Interviewer: The starting design is a nanobody against a putative Se/S carrier protein-like domain-containing protein from Chloroflexota.

The target sequence is MAKTFSVLLFHTSSHAIRAEKLLEEKGTACKLIPVPRHLSSDCGVCVRVRRQDRDKAEKLLEGAGVEVVEVHDL

The nanobody starts as QVQLQESGGGVVGPGGSLRLACAFSGRTPSIFEIAWFRQTPGEERDFVAAIRWSDGKTSYGDFVEGRFTITRDNAKNTVNLQMNFLKPEDTADYYCAAFVLSDGGRLSLYWGQGTQVTVSS

Backbone model:
């Protein structure tokens, strides 16, 4: 299957919660999920977006001051 | 659904200790993580501590500086936050939250009602 989703990793669950809230407020579909097992992260919670929304989501979060640590296409 | 109830808040002098408890019920096998947050009026909730259910891994906010300890008590379905060496800056409403796995592999977030901690002389 072609890559359908991307995950955004954060420093803390607080960052992940803020990110989900902001993206939902801006109309970008997203979900909080556990960090996939093949990825390493100190924070066990991440935000999943559609792959097509990855770049838009990163820009929205950057503009709001929510730092994204890593981005991975699934 | 998961329901959460905090307890243990109160008034204590600087340098004192409090032990907060978060009692939870409902779909406990689905809990991924329980966390504590705090909030002062007009501000966003700040991350305090978390414990991951599968392996007991803990994490803490930077301001904790080793003063707080999160633990779980499976027999009582509670998560505790031992708070030592309290400072006036720790004054806030403290909330527990549960990240719960749901169908489709996503996490749903549930909040308790909060318990007030006041550190004053």
């Amino acid at each position: 299957m072609a890559k359908t989703f991307s995950v955004l990793l954060f420093h803390t669950s607080s960052h992940a919660i803020r990110a989900e809230k902001l993206l939902e407020e801006k109309g970008t579909a997203c979900k909080l999920i556990p960090v996939p097992r093949h990825l390493s992260s100190d924070c066990g919670v991440c935000v999943r977006v559609r792959r097509q929304d990855r770049d838009k989501a990163e820009k929205l979060l950057e503009g709001a001051g929510v730092e994204v640590v890593e981005v991975h296409d699934l | 659904q998961v329901q959460l109830q905090e307890s243990g808040g109160g008034v204590v002098g600087p340098g004192g200790s409090l032990r907060l408890a978060c009692a939870f019920s409902g779909r406990t096998p689905s809990i991924f993580e329980i966390a504590w947050f705090r909030q002062t009026p007009g501000e966003e909730r700040d991350f305090v501590a978390a414990i991951r259910w599968s392996d007991g891994k803990t994490s803490y906010g930077d301001f904790v500086e080793g003063r707080f300890t999160i633990t779980r008590d499976n027999a009582k379905n509670t998560v505790n936050l031992q708070m030592n060496f309290l400072k006036p800056e720790d004054t806030a409403d403290y909330y527990c939250a549960a990240f719960v796995l749901s169908d489709g592999g996503r996490l749903s977030l549930y909040w308790g009602q909060g318990t007030q901690v006041t550190v004053s002389s």

How does it sit?

Designer: The structures and outcomes here are all computed, not measured. Numbering is sequential along each chain, with no antibody scheme. In CDR3, L107 makes a backbone hydrogen bond to target strand residue L32 and packs against target L32, I33, P34 and V45. Binder F32, in CDR1, meets target P34 and G44. Framework F37 lies on the target's helical S14 and I17, and framework F47 on its T12.

Interviewer: We begin with L109N, replacing a CDR3 leucine that rests on target I17.

Designer: Predicted affinity is essentially unchanged, so the start remains the baseline. The nanobody adopts a different pose, with N109 hydrogen-bonding to target R37 and the V35 backbone. That says little about whether asparagine suits the original site.

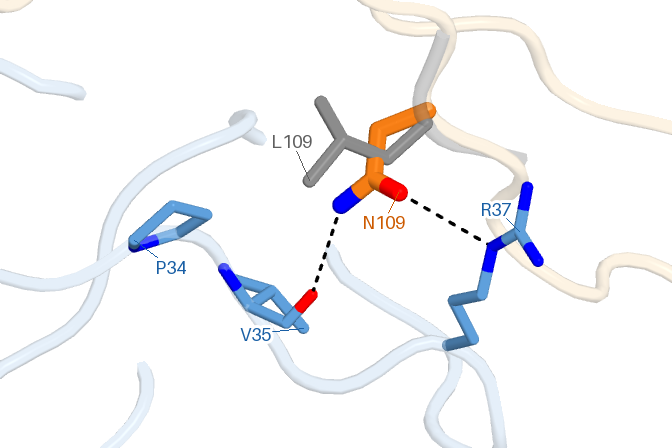
L109N near target P34, V35 and R37, with the old binder laid onto the new pose, the old side chain gray, the new one orange and target residues blue. In every panel, a dashed line is a polar contact in that particular model; the text counts only contacts that most of the models share.

Interviewer: What about F99S/G105S in CDR3? F99 packs against target I17 and V45, while G105 grazes target I33 and P34.

Designer: The pair comes out behind in the prediction, with no reliable pose. Serine probably leaves that hydrophobic patch uncovered, though either edit could contribute.

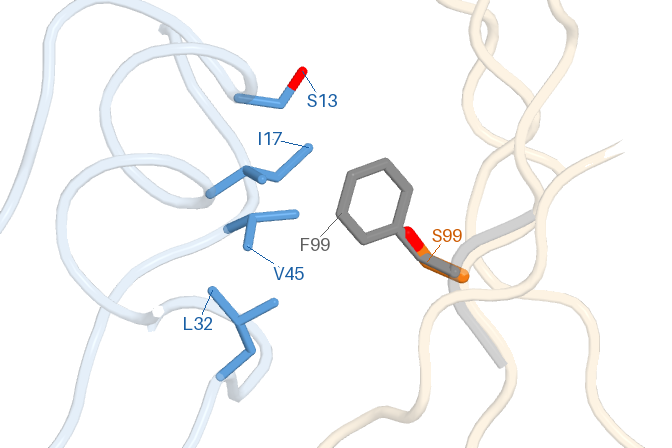
F99S overlaid on the baseline pose, near target I17 and V45.

Interviewer: Next is F99V/R106S/L107I/L109V, all in CDR3. R106 lies against target K31, a like charge, and the others make the hydrophobic contacts we've described.

Designer: It underperforms in silico and yields no trustworthy placement. Valine and isoleucine are hydrophobic, but they branch near the backbone and may fit poorly here. No single edit can be blamed.

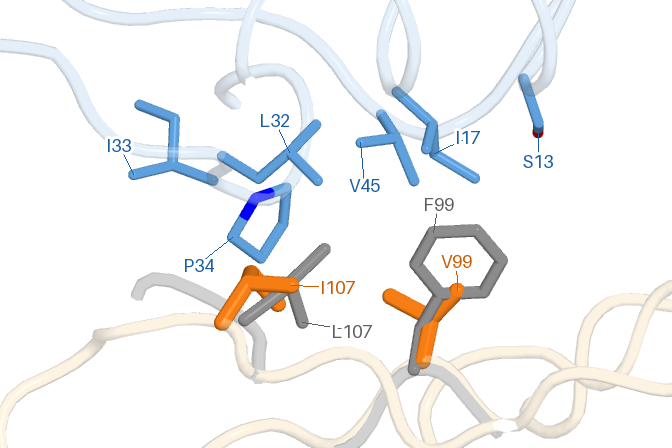
L107I and F99V with target I17, L32, I33, P34 and V45.

Interviewer: And K57S/F99N/L107Q/L109M? K57, in CDR2, only brushes target S41, while the rest cover the target's helix and strand.

Designer: The set is predicted to be damaging, and the pose becomes uncertain. Placing polar amides against nonpolar surface at both 99 and 107 is a plausible cause.

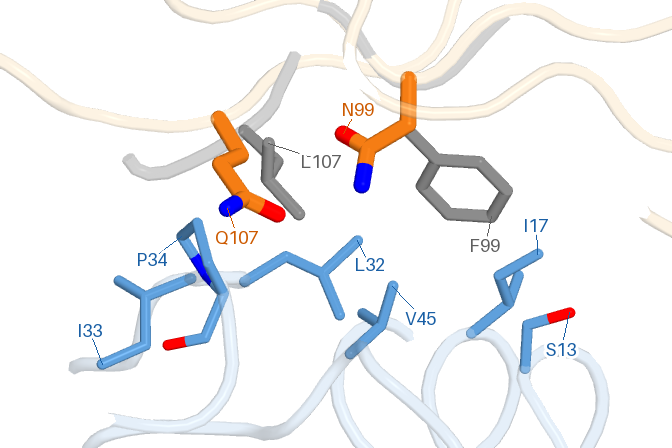
L107Q and F99N overlaid on the baseline pose, near target I17, L32, P34 and V45.

Interviewer: G105W puts a large ring where glycine hardly reaches target I33 and P34.

Designer: It is predicted to be tolerated, without displacing the baseline. Tryptophan packs against target K31, I33 and R48. There seems to be room, but the added contact brings no clear gain.

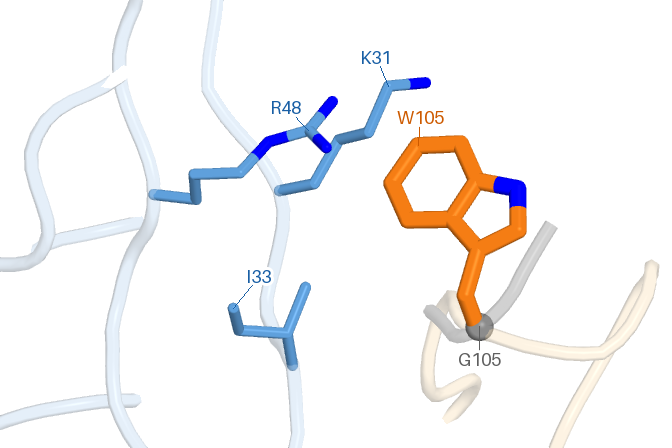
G105W with target K31, I33 and R48.

Interviewer: L101I/G105D changes that same glycine and a CDR3 leucine touching target P34.

Designer: The prediction puts it about level, so the baseline stays. D105 forms a salt bridge with target R48, while I101 keeps no consistent contact. The effects may cancel, or both may be small.

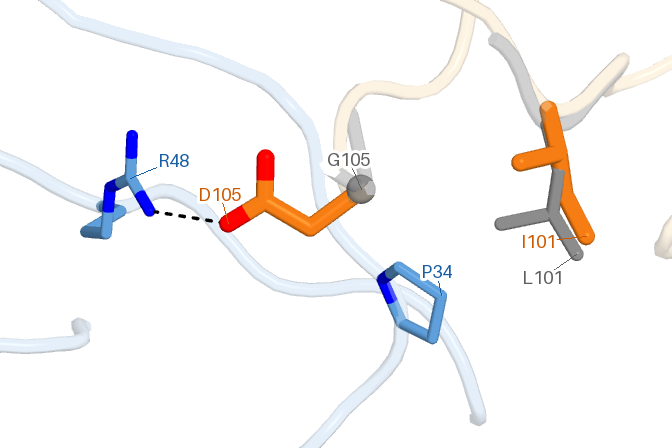
G105D and L101I with target P34 and R48.

Interviewer: How does F99M fare alone, replacing the ring over target I17 and V45?

Designer: Predicted affinity decreases, and no dependable pose emerges. Methionine is nonpolar too, so this isolated edit suggests the patch needs phenylalanine's broad, rigid shape.

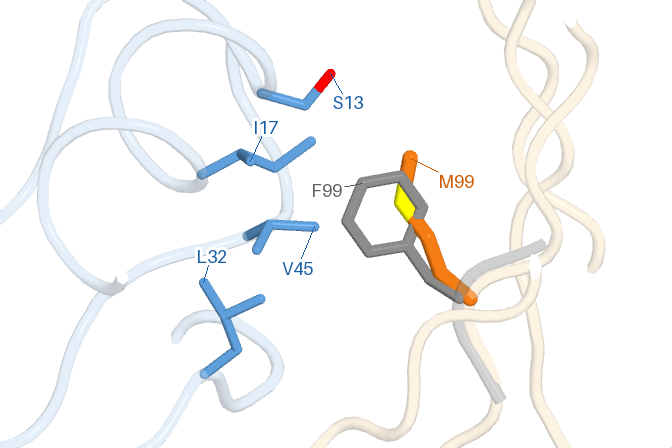
F99M overlaid on the baseline pose, near target I17 and V45.

Interviewer: Then R52L/L109F. R52, in CDR2, has no regular target contact, and L109 sits on target I17.

Designer: This one comes out behind in the prediction, without a convincing complex. The ring might crowd the target helix, or R52 might support the nanobody's loops. The pair can't separate those ideas.

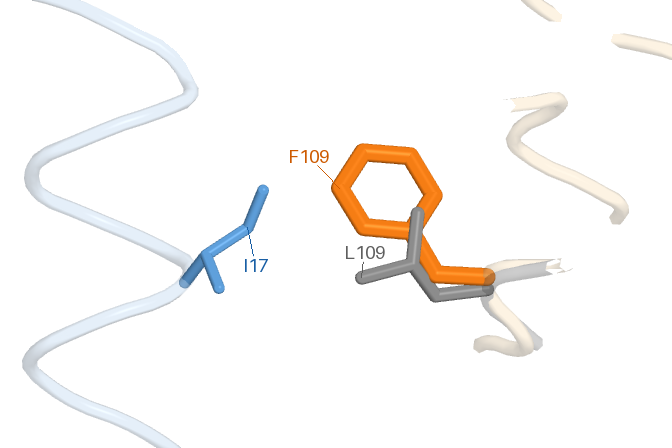
L109F overlaid on the baseline pose, near target I17.

Interviewer: E33I replaces a CDR1 glutamate that skims target S13 and V45.

Designer: The edit is predicted to be damaging, leaving the placement unresolved. Such light contacts don't explain that. Glutamate may help organize the neighboring binder loops.

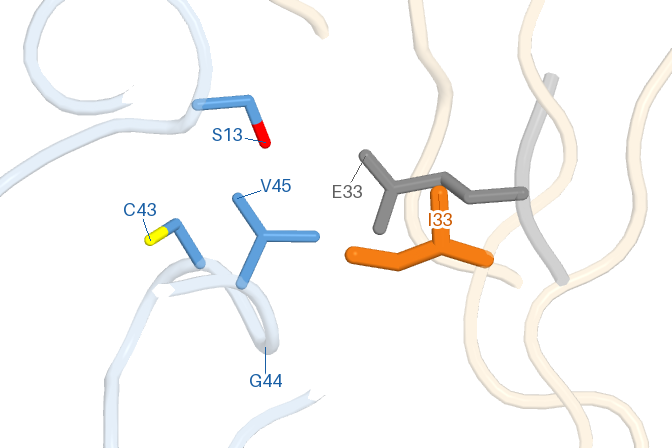
E33I with target S13, C43, G44 and V45.

Interviewer: E33I/R52N/L107D/L109Y revisits that glutamate, the noncontacting R52, and the leucines on the target's strand and helix.

Designer: The combination underperforms in silico, again with no secure pose. E33I already does that alone, so we learn little about the others, although burying aspartate at 107 would probably be costly.

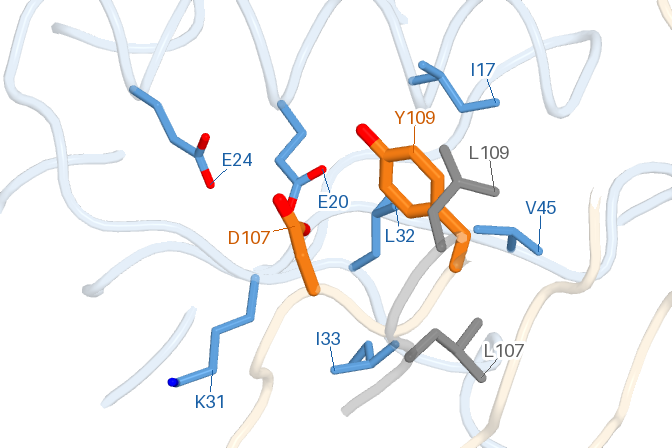
L107D and L109Y overlaid on the baseline pose, near target I17, L32, I33 and V45.

Interviewer: What of R52N/R106Q? Of those arginines, only R106 touches the target, at K31.

Designer: Predicted affinity decreases, and the binder finds no clear position. Removing the like charge should ease repulsion, so perhaps glutamine fits badly or losing R52 outweighs any benefit.

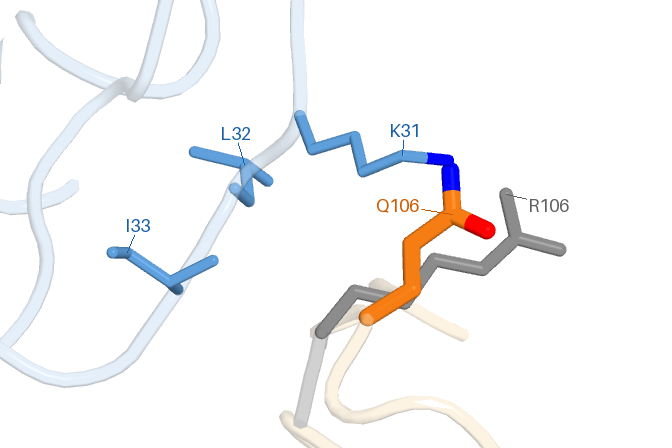
R106Q overlaid on the baseline pose, near target K31, L32 and I33.

Interviewer: R106T changes only that arginine beside target K31.

Designer: It comes out far ahead in the prediction and becomes the baseline. T106 packs against target K31 and I33. Threonine removes the like charge, and its short, branched side chain probably suits the strand contact next to binder L107. Serine and glutamine remove the charge too, but their variants carry other edits, so threonine's shape remains a tentative explanation.

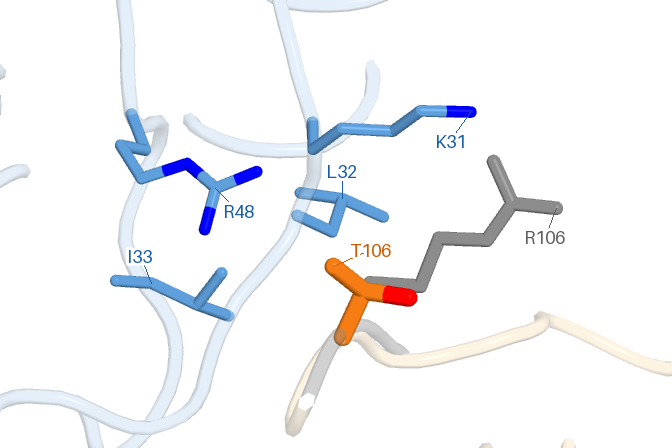
R106T with target K31, L32, I33 and R48.

Interviewer: On that baseline comes F32Y/D55S/K57R/G105D. F32 now packs against target P34, G44 and V45. In CDR2, D55 makes no lasting contact and K57 brushes target S41. G105 still grazes target I33 and P34.

Designer: This outperforms the baseline in silico, and all four edits carry forward. Y32 stays on target P34 and G44 and adds a hydrogen bond to the G44 backbone. S55 and R57 have no stable contacts, and D105 merely grazes the target, without its earlier salt bridge. Tyrosine's hydroxyl is an appealing explanation, but it isn't tested alone.

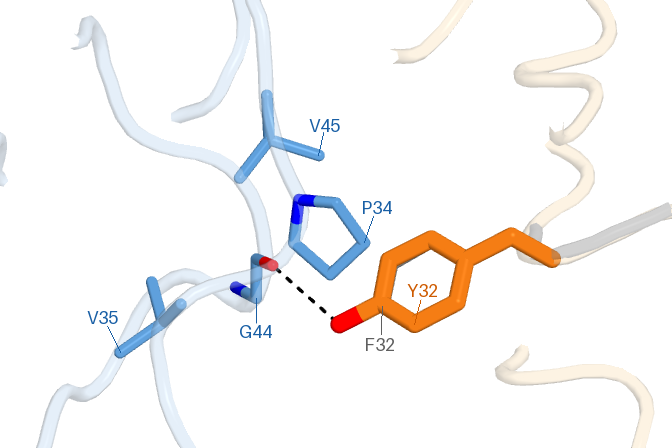
F32Y with target P34, V35, G44 and V45.

Interviewer: Y32L/D105G swaps the tyrosine on target P34 and G44 and restores glycine at the lightly touching 105.

Designer: Predicted affinity decreases sharply, with no credible pose. Earlier baselines manage with glycine at 105, so suspicion falls on leucine, which offers neither a ring nor a hydroxyl.

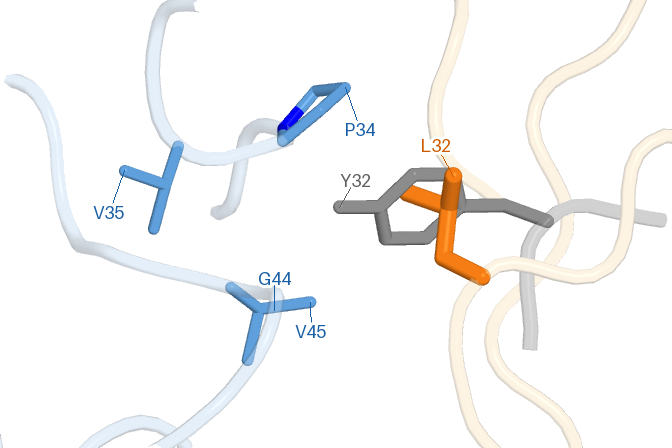
Y32L with target P34, V35, G44 and V45.

Interviewer: P29S/S102E alters a CDR1 and a CDR3 residue, neither in steady contact with the target.

Designer: The pair is predicted to be advantageous and becomes the baseline. Neither new residue engages the target consistently, but the binder's framework E44 gains a salt bridge with target R18. A shift in loop shape or seating might be responsible, since direct contacts don't explain it.

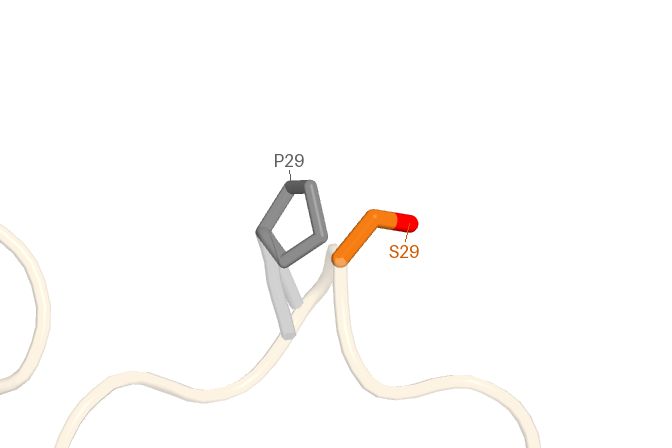
P29S, with no target residue close enough to be drawn.

Interviewer: How about Y32R/T106G? Y32 holds target P34 and G44, and T106 lies on target K31 and I33.

Designer: It comes out far behind in the prediction, and the pose is no longer dependable. Arginine trades a ring for a flexible charged chain, while glycine removes side-chain packing and may loosen CDR3. Either could be responsible.

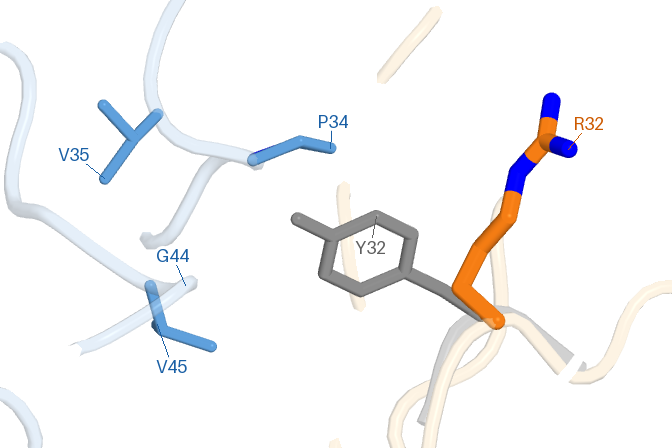
Y32R overlaid on the baseline pose, near target P34, G44 and V45.

Interviewer: S59G removes a CDR2 side chain that just reaches target D42.

Designer: That underperforms in silico. G59 has no persistent contact, and the salt bridge from binder E44 to target R18 disappears. Serine may help set how the framework meets the target.

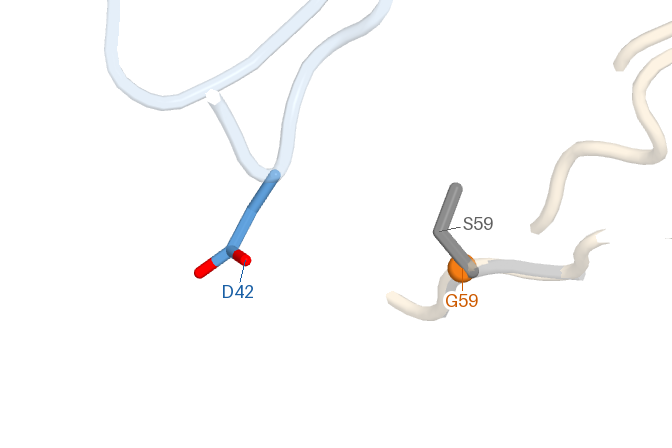
S59G with target D42.

Interviewer: Now R57H/L101F/G104V/L107M. R57 lightly touches target S41 and D42, and G104 in CDR3 skims target R48. L101 rests on target P34, and L107 lies along the target strand.

Designer: The set is predicted to be severely damaging, with no reliable placement. Extra bulk at 101 and 104 could distort CDR3, or methionine could fit less snugly than leucine, but the effects are entangled.

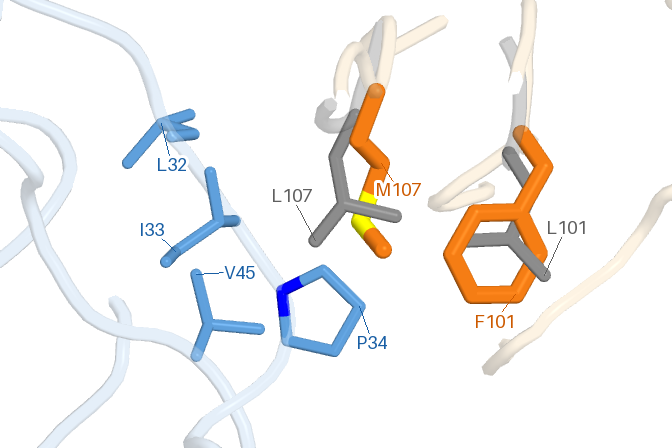
L107M and L101F overlaid on the baseline pose, near target L32, I33, P34 and V45.

Interviewer: And L107N alone, at the leucine that bonds to the target's L32 backbone and packs against its L32, I33, P34 and V45?

Designer: Predicted affinity decreases steeply, and no convincing pose remains. Asparagine is similar in size and could in principle make the same backbone bond, so the loss probably reflects a polar amide in a hydrophobic site.

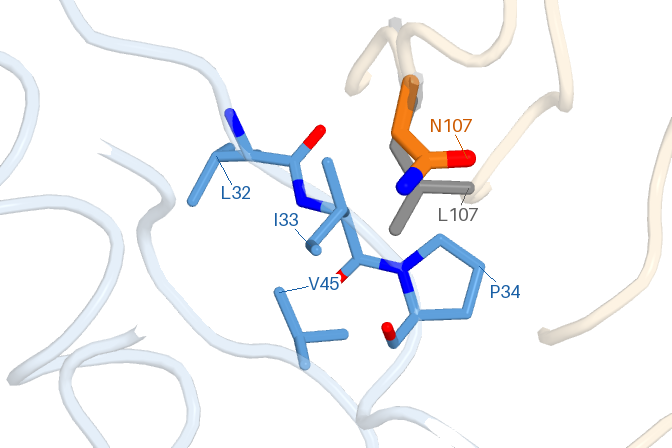
L107N overlaid on the baseline pose, near target L32, I33, P34 and V45.

Interviewer: Which design is best overall?

Designer: The one carrying P29S/F32Y/D55S/K57R/S102E/G105D/R106T. It comes out far ahead of the start in the prediction, with a confidently modelled interface.

Its sequence is QVQLQESGGGVVGPGGSLRLACAFSGRTSSIYEIAWFRQTPGEERDFVAAIRWSSGRTSYGDFVEGRFTITRDNAKNTVNLQMNFLKPEDTADYYCAAFVLEDGDTLSLYWGQGTQVTVSS

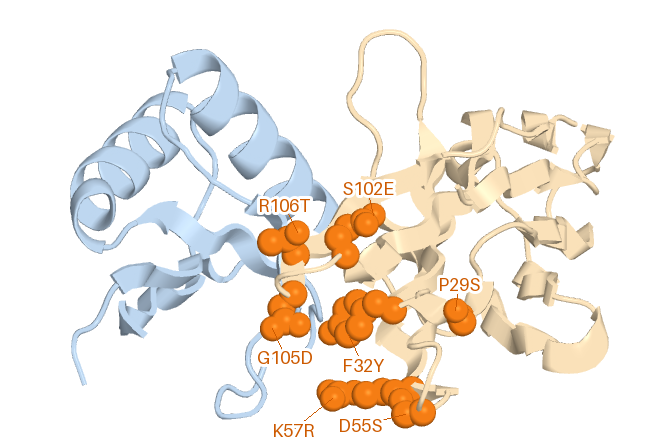
The whole final complex, with the target pale blue, the binder pale orange and side chains that differ from the start as orange spheres.

Interviewer: So what does this target want from a binder?

Designer: The predictions favor a hydrophobic core, with leucine at 107 bonded by its backbone to the target strand and phenylalanine at 99 over target I17 and V45. They favor small, uncharged threonine at 106 beside target K31, and an aromatic at 32 against target P34, plausibly tyrosine for its bond to the target's G44 backbone.

Around that core, binder L101 touches target P34, and binder F37, L109 and W111 cover target I17. The backbones of framework R45 and F47 bond to target S14, while binder E44 pairs with target R18. Position 105 appears permissive.

The predictions argue against arginine at 106, polar residues at 107 and giving up the ring at 99 or 32. They also favor keeping binder E33 and S59, however slight their contacts look.